Editing a minibinder against RaiA

The target is ribosome-associated translation inhibitor RaiA from Spirochaetota.

Target sequence: MNVDVRSVHFDLGAPTREYLDKKLERLNFAKDTIVTVDFAFTKEKDFICESTIHFRWGNQAHIQERDFELAAGIDKLIDKMEMKVRKEKEKVQDRNK

Starting binder: GEPLLDREEAMFLVRELRERISAEPDPKAVFRRRFGEFRSRFERIPGLNPEQIDEIFRRYDRRIDRADDERSRVVIDEFFNEIEDAVRR

The predicted pose of the binder on its target:
Amino acid sequence: MNVDVRSVHFDLGAPTREYLDKKLERLNFAKDTIVTVDFAFTKEKDFICESTIHFRWGNQAHIQERDFELAAGIDKLIDKMEMKVRKEKEKVQDRNK
Amino acid sequence: GEPLLDREEAMFLVRELRERISAEPDPKAVFRRRFGEFRSRFERIPGLNPEQIDEIFRRYDRRIDRADDERSRVVIDEFFNEIEDAVRR
């Protein structure tokens, strides 16, 4: 799957990008159904951590989390992404019965 | 007294420390062990006052204590982002 990452109002450093890439491995169970994942991280008073997941059948999932700590925001974002991907895979499998 | 760092010298110092800490096998351990030394050095950076420095160090002391090894690299990176931002202002 293709991964795009952008940041606004701060520099996303190499340590943080490596952290994100490692956490994304939790989605490897669905790598054959995900085409792209787009991340956007914005610094205001807190961090706004957003992702859009593009599935091969054409639909999308949008997830947003906020936290004053970037690592915690990434963790929460990945947790919700994993839940969303599992639910989407279950729907597709059920429809194919 | 001692000469004050100009803004570019201060930024170079901060970035050098950031790179050296990033290169450590255990950056969390080095950060925690050298906490007081970092605080003393950063108090001399133009654009920061002692209260501002103290607040940043208190927040990141708590954050690094709570961070596991994986998170600690992100926490330290954001610490240096805050210090660099303060030097720019």
């Amino acid at each position: 799957m293709n991964v795009d990452v952008r940041s606004v109002h701060f520099d996303l450093g190499a340590p943080t990008r490596e952290y994100l890439d490692k956490k994304l491995e939790r989605l490897n169970f669905a790598k054959d159904t995900i085409v792209t994942v787009d991340f956007a991280f914005t610094k205001e008073k807190d961090f706004i951590c957003e992702s859009t997941i593009h599935f091969r059948w054409g639909n999308q999932a949008h997830i947003q989390e906020r936290d004053f700590e970037l690592a915690a925001g990434i963790d929460k974002l990945i947790d919700k992404m994993e839940m969303k991907v599992r639910k989407e895979k279950e729907k597709v499998q059920d429809r194919n019965k | 007294g001692e000469p004050l760092l100009d803004r570019e010298e201060a930024m170079f110092l901060v970035r050098e420390l950031r790179e050296r800490i990033s290169a450590e096998p255990d950056p969390k351990a080095v950060f925690r062990r050298r906490f007081g030394e970092f605080r003393s050095r950063f108090e001399r950076i133009p654009g920061l006052n002692p209260e501002q420095i103290d607040e940043i160090f208190r927040r990141y002391d708590r954050r690094i204590d709570r961070a596991d090894d994986e998170r600690s690299r992100v926490v330290i990176d954001e610490f240096f982002n805050e210090i660099e931002d303060a030097v720019r202002r």

All structures and binding outcomes here come from computation, and none has been measured.

The first mutant, Asn81Gln in the binder's helix 4, is predicted to weaken binding. The original Asn81 only grazes the target's Phe10 and Asp11. Glutamine carries the same amide on a longer arm, and it packs against Phe10 and hydrogen bonds to the backbone of Asp11. Helix 1 of the binder also gains contacts: Arg15 forms a salt bridge with the target's Asp11, Arg18 bonds to that residue's backbone, and Ser22 meets the target's Pro15. These additions all look helpful, so the contacts do not explain the result. The starting binder remains the working design.

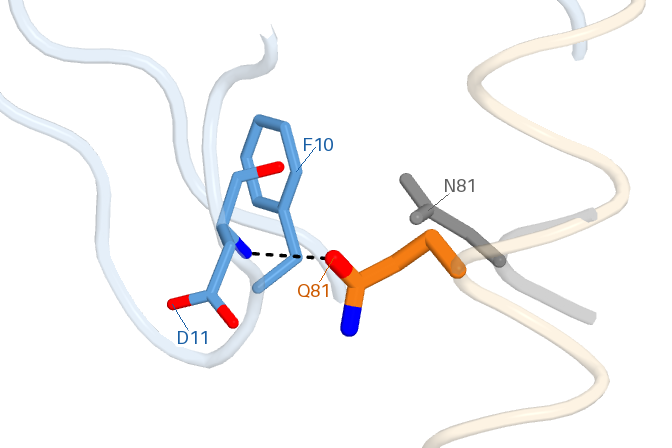
Asn81Gln beside the target's Phe10 and Asp11, with the old side chain in gray, the new one in orange and target residues in blue. Only one of the repeated predictions is pictured each time, with dashes for its possible hydrogen bonds; some don't hold up in repeat predictions, and the text doesn't count them.

With Ser22Phe, in helix 1, the modelled interaction gets stronger. Serine has no lasting contact with the target here, whereas phenylalanine packs against the target's Pro15, a helical residue that the binder's Asp77 also touches. Aromatic rings sit well against the ring of proline, and the larger side chain probably covers nonpolar surface that serine leaves open. Phe22 goes into the working design.

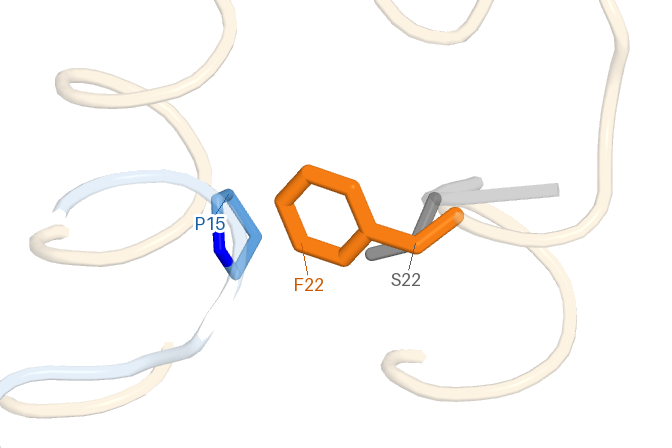
Ser22Phe and the target's Pro15.

Phe22Met/Arg66Phe is predicted to weaken binding severely. The mutant has no reliable bound arrangement, so its new contacts cannot be described. It gives up the aromatic ring against the target's Pro15 and, in helix 3, the arginine that forms a salt bridge with the target's Glu69. Methionine is more flexible than phenylalanine, and phenylalanine offers no charge to complement a carboxylate. Either change could matter, but their effects cannot be separated, and both are discarded.

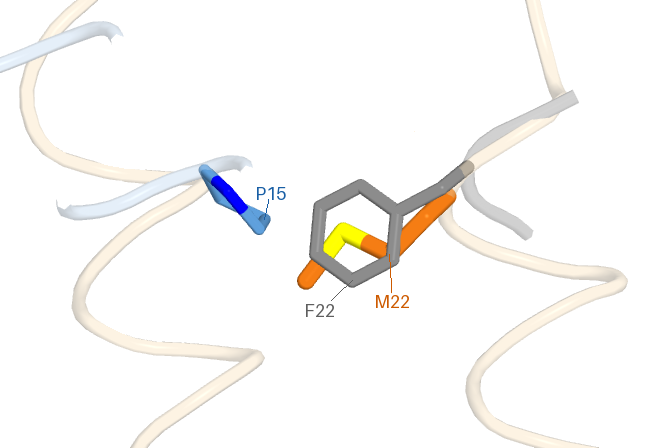
The Phe22Met edit and the target's Pro15.

Glu78Met, in helix 4, is predicted to strengthen binding. The glutamate lies against the target's Phe47 and Leu70, which puts a charged group beside hydrophobic side chains. Methionine keeps both contacts and also reaches the target's Phe10. The likely benefit is that a flexible nonpolar chain can settle into this patch without the cost of stripping water from a carboxylate. Elsewhere, the binder's Glu70 gains a salt bridge with the target's Lys22, while the binder's Arg63 loses one with Glu69. The working design now carries Phe22 and Met78.

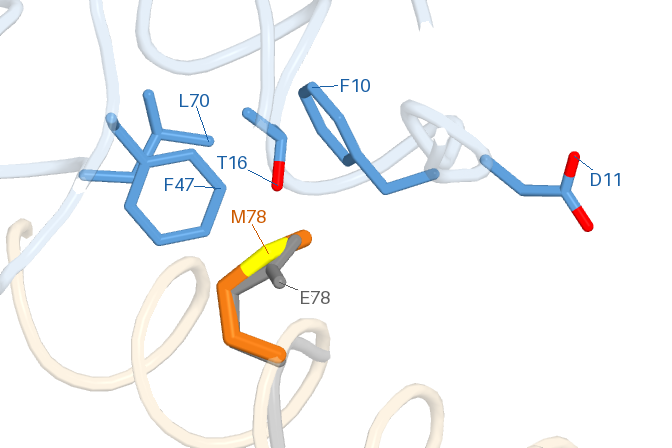
Glu78Met among the target's Phe10, Asp11, Thr16, Phe47 and Leu70.

One position along, Phe79Leu makes the modelled interaction weaker. Neither side chain keeps up a contact with the target, and the one interface change, a salt bridge from the binder's Arg88 to the target's Asp11, does not account for a loss. Phenylalanine may support helix 4 from within the binder better than the smaller leucine does, though that is only an inference. Phe79 stays.

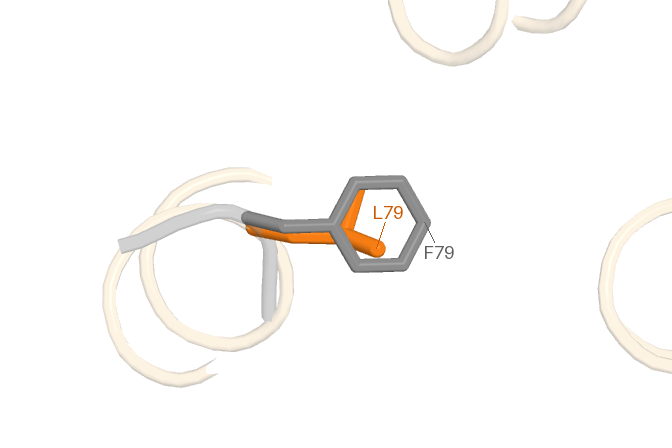
Phe79Leu, with no target residue near enough to draw.

Ile83Val/Glu84Leu leaves predicted binding essentially unchanged. Both positions are in helix 4, and neither engages the target steadily before or after. The binder's Asn81 does come to pack against the target's Asp11, but with no apparent benefit. Shortening one nonpolar side chain and replacing an acid with leucine is tolerated as a pair, and the working design stays as it is.

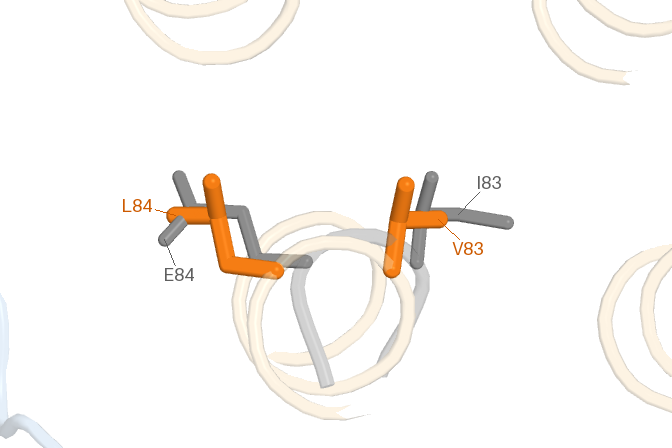
Ile83Val and Glu84Leu, with no target residue within drawing range.

Gly1Ser makes no appreciable difference to the modelled interaction. This is the loop at the binder's amino terminus, where neither glycine nor serine holds a contact with the target. The added hydroxyl has no partner across the interface, and the edit is not kept.

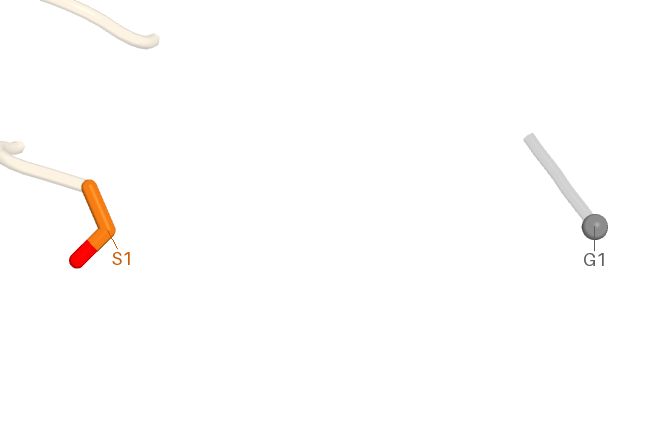
Gly1Ser, with the old binder overlaid on the new pose and no target residue close enough to show.

Predicted binding is also about the same with Glu9Arg, in helix 1. Reversing a charge can matter a great deal next to a charged partner, but neither the glutamate nor the arginine has a steady partner on the target. The binder keeps Glu9.

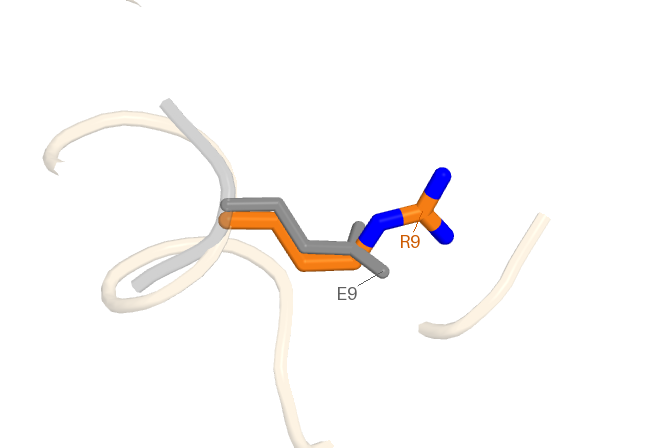
Glu9Arg, with no target residue nearby to draw.

With Val87Leu, near the end of helix 4, the modelled interaction holds level. Leucine is larger and generally suits a helix better than valine, but it makes no persistent target contact, just as valine makes none. Val87 is retained.

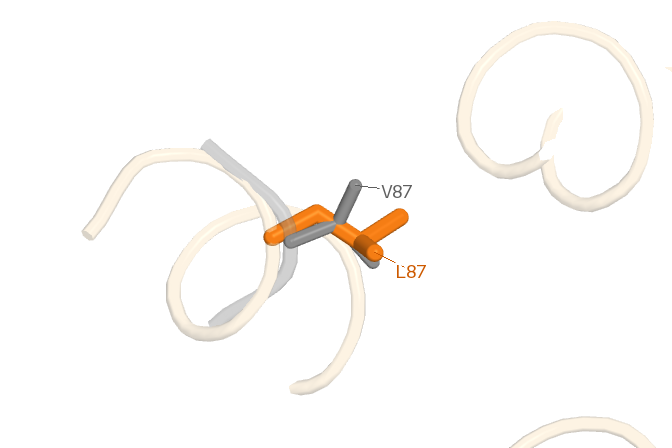
Val87Leu, too far from the target for any of its residues to be drawn.

Ile53Val, in helix 3, has no clear effect on predicted binding. The edit removes one carbon from a branched hydrophobic side chain that does not engage the target in either form. The binder seems to absorb the trim, and the working design keeps Ile53.

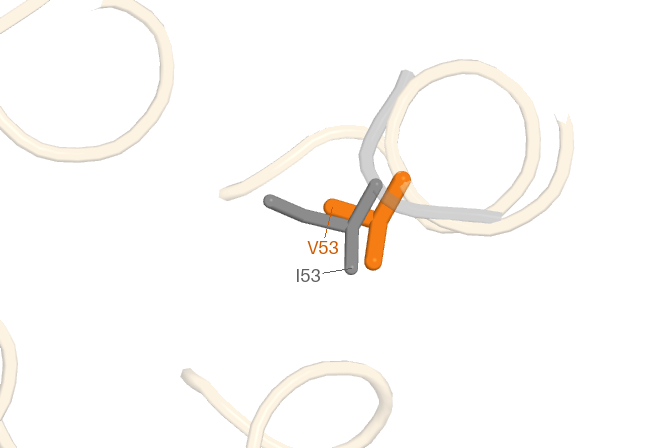
Ile53Val, with no target residue close enough to include.

Asn81Ser/Asp85Thr, both in helix 4, makes the modelled interaction stronger. In the working design, Asn81 by now hydrogen bonds to the backbone of the target's Asp11, and serine preserves that bond with a shorter side chain. Asp85 has no steady target contact, while threonine lightly brushes the target's His9 and Phe10. In addition, the binder's Arg18 bonds to the Asp11 backbone, and its Asp77 packs against the target's Gly13.

A smaller residue at 81 may let the helix sit more comfortably against this target loop, which would fit the poorer prediction for the longer glutamine. Removing the acid at 85 might also ease repulsion from Asp11. Neither edit is tested alone, so the gain belongs to the pair, and both join Phe22 and Met78 in the working design.

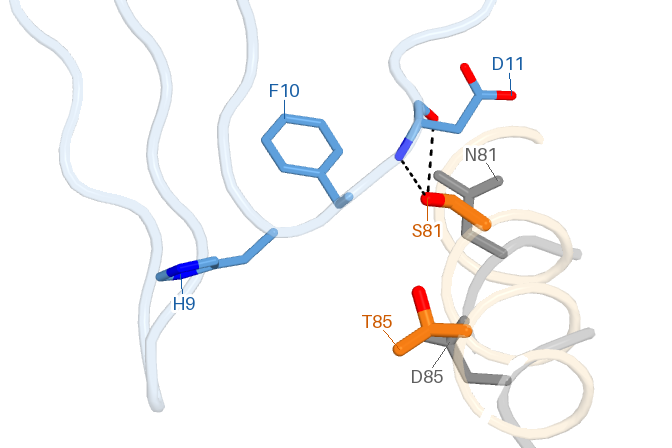
Asn81Ser and Asp85Thr beside the target's His9, Phe10 and Asp11.

For Glu70Met/Asp77Leu, again in helix 4, the modelled interaction gets much weaker. The binder's Glu70 packs against the target's Tyr19 and forms a salt bridge with Lys23. Methionine still lies on Tyr19 and touches Lys22, but cannot pair with a charge. The binder's Asp77 hydrogen bonds to the target's Thr16 and the backbone of Gly13, and leucine loses those bonds while keeping the packing against Gly13 and Pro15.

Other polar links go too: the binder's Arg18, Arg63 and Arg66 lose their ties to the target's Asp11 backbone, Phe68 backbone and Glu69, respectively. A new salt bridge from the binder's Arg71 to Glu69 does not make up for it. Unlike Glu78, both replaced acids have polar partners on the target, which probably explains why going nonpolar fares so differently here. The share of each edit is unknown, and neither is kept.

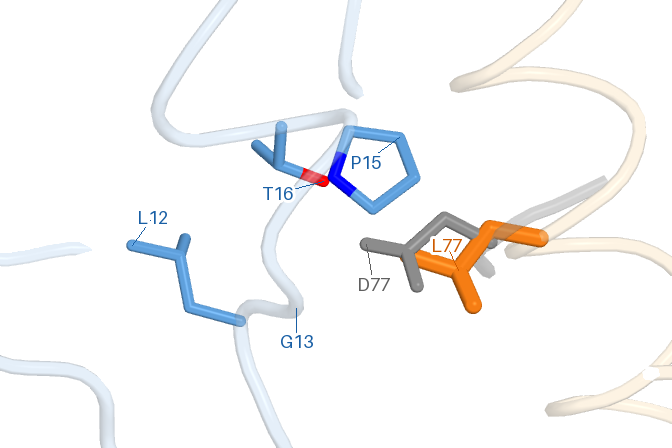
The Asp77Leu edit with the target's Leu12, Gly13, Pro15 and Thr16.

Arg18Tyr/Arg73Trp is predicted to weaken binding. In helix 1, tyrosine trades the arginine's hydrogen bond to the target's Asp11 backbone for packing against Pro15. In helix 4, Arg73 packs on that proline and forms a salt bridge with the target's Glu18, whereas tryptophan hardly reaches the proline and has no charge. The bridge from the binder's Arg66 to Glu69 also disappears. With Phe22 already on Pro15, further rings may add too little to pay for the lost polar contacts. Both arginines stay.

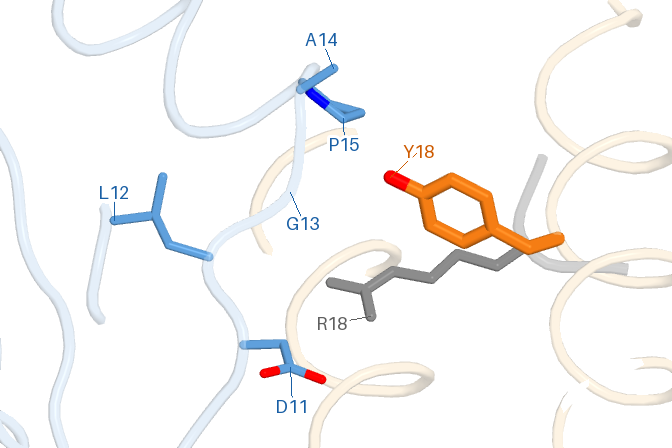
The Arg18Tyr edit beside the target's Asp11, Leu12, Gly13, Ala14 and Pro15.

The modelled interaction also weakens with Glu70Gln/Thr85Lys. Glutamine has nearly the shape of glutamate and still packs against the target's Tyr19, but the salt bridge to Lys23 is gone. At binder position 85, lysine replaces threonine's light touch with a hydrogen bond to the backbone of the target's His9. Both mutants that neutralize Glu70 fare worse, which suggests that its charge matters, although each carries a second edit that could be responsible. The working design keeps Glu70 and Thr85.

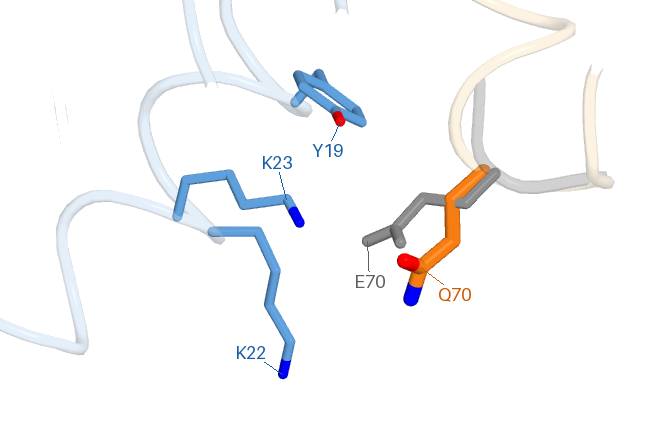
The Glu70Gln edit with the target's Tyr19, Lys22 and Lys23.

Phe31Met, in helix 2, is predicted to weaken binding. Neither residue has a sustained target contact, yet the binder's Arg63 loses its hydrogen bond to the backbone of the target's Phe68. One possibility is that the rigid ring helps hold the binder's helices in place, so that replacing it shifts helix 3. The edit is dropped.

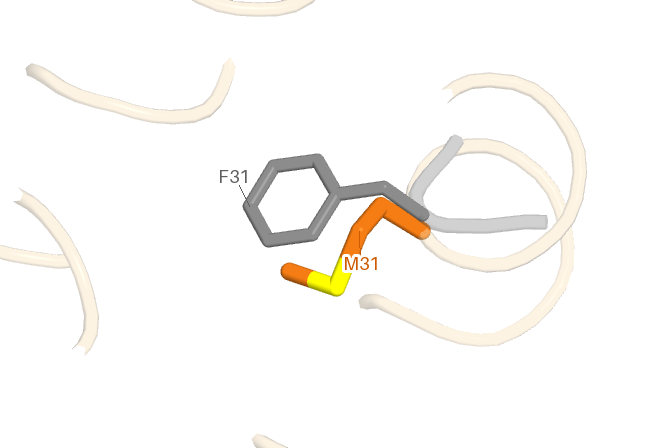
Phe31Met, with no target residue in range to draw.

Asn49Ser leaves the modelled interaction about where it was. It swaps one small polar residue for another in a binder loop, and neither makes a steady contact with the target. Asn49 stays.

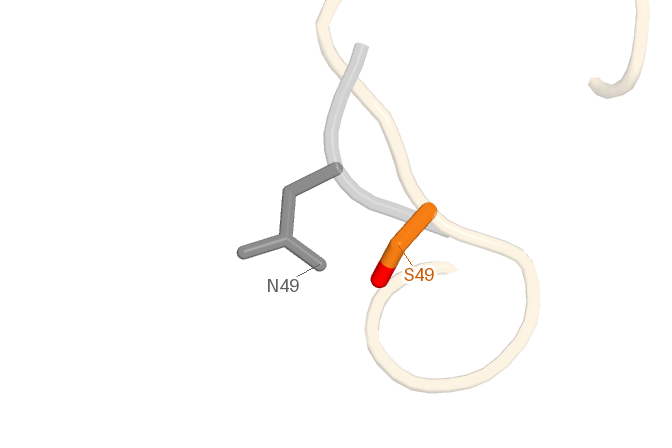
Asn49Ser, with no target residue near enough to show.

The best design overall is Ser22Phe/Glu78Met/Asn81Ser/Asp85Thr. It is predicted to bind far more strongly than the starting binder, and its interface is modelled with confidence.

Final binder: GEPLLDREEAMFLVRELRERIFAEPDPKAVFRRRFGEFRSRFERIPGLNPEQIDEIFRRYDRRIDRADDERSRVVIDMFFSEIETAVRR

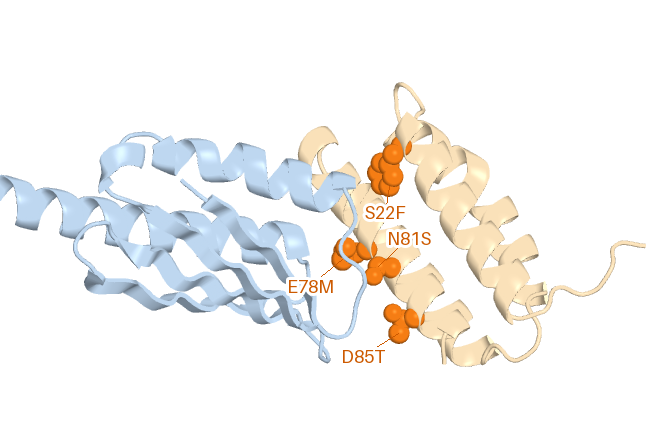
The whole final complex, with the target in pale blue, the binder in pale orange and the side chains that differ from the start as orange spheres.

For this target, the predictions favor a nonpolar center bordered by matched polar groups, mostly supplied by the binder's helix 4. Binder position 78 suits a flexible hydrophobic residue such as methionine against the target's Phe10, Phe47 and Leu70, and position 22 suits an aromatic ring on the target's Pro15. The binder's Val74 packs against the target's Thr16, Tyr19, Leu70 and Ala71, while its Arg71 lies on Tyr19, Ala71 and Ala72 and pairs with Asp75. Neither Val74 nor Arg71 is varied, so their importance rests on contacts alone.

Around that center, the predictions favor keeping the binder's Glu70 for the target's Lys23, and its Asp77 for Thr16 and the Gly13 backbone. They also favor arginines at binder positions 18, 63, 66 and 73, which meet the target's Asp11 backbone, Phe68 backbone, Glu69 and Glu18, respectively. Small hydroxyl residues at 81 and 85 suit the target's loop from His9 to Asp11. Much of this evidence comes from paired edits, so it says less about any single position. The binder's Glu84 ends up near the like charge of Asp11, though the earlier mutant that removes it shows no predicted gain.

The changes to avoid, by these predictions, are replacing well-partnered charges with neutral or hydrophobic side chains, lengthening position 81 to glutamine, and giving up the binder's Phe31 or Phe79, which appear to matter without any steady contact with the target.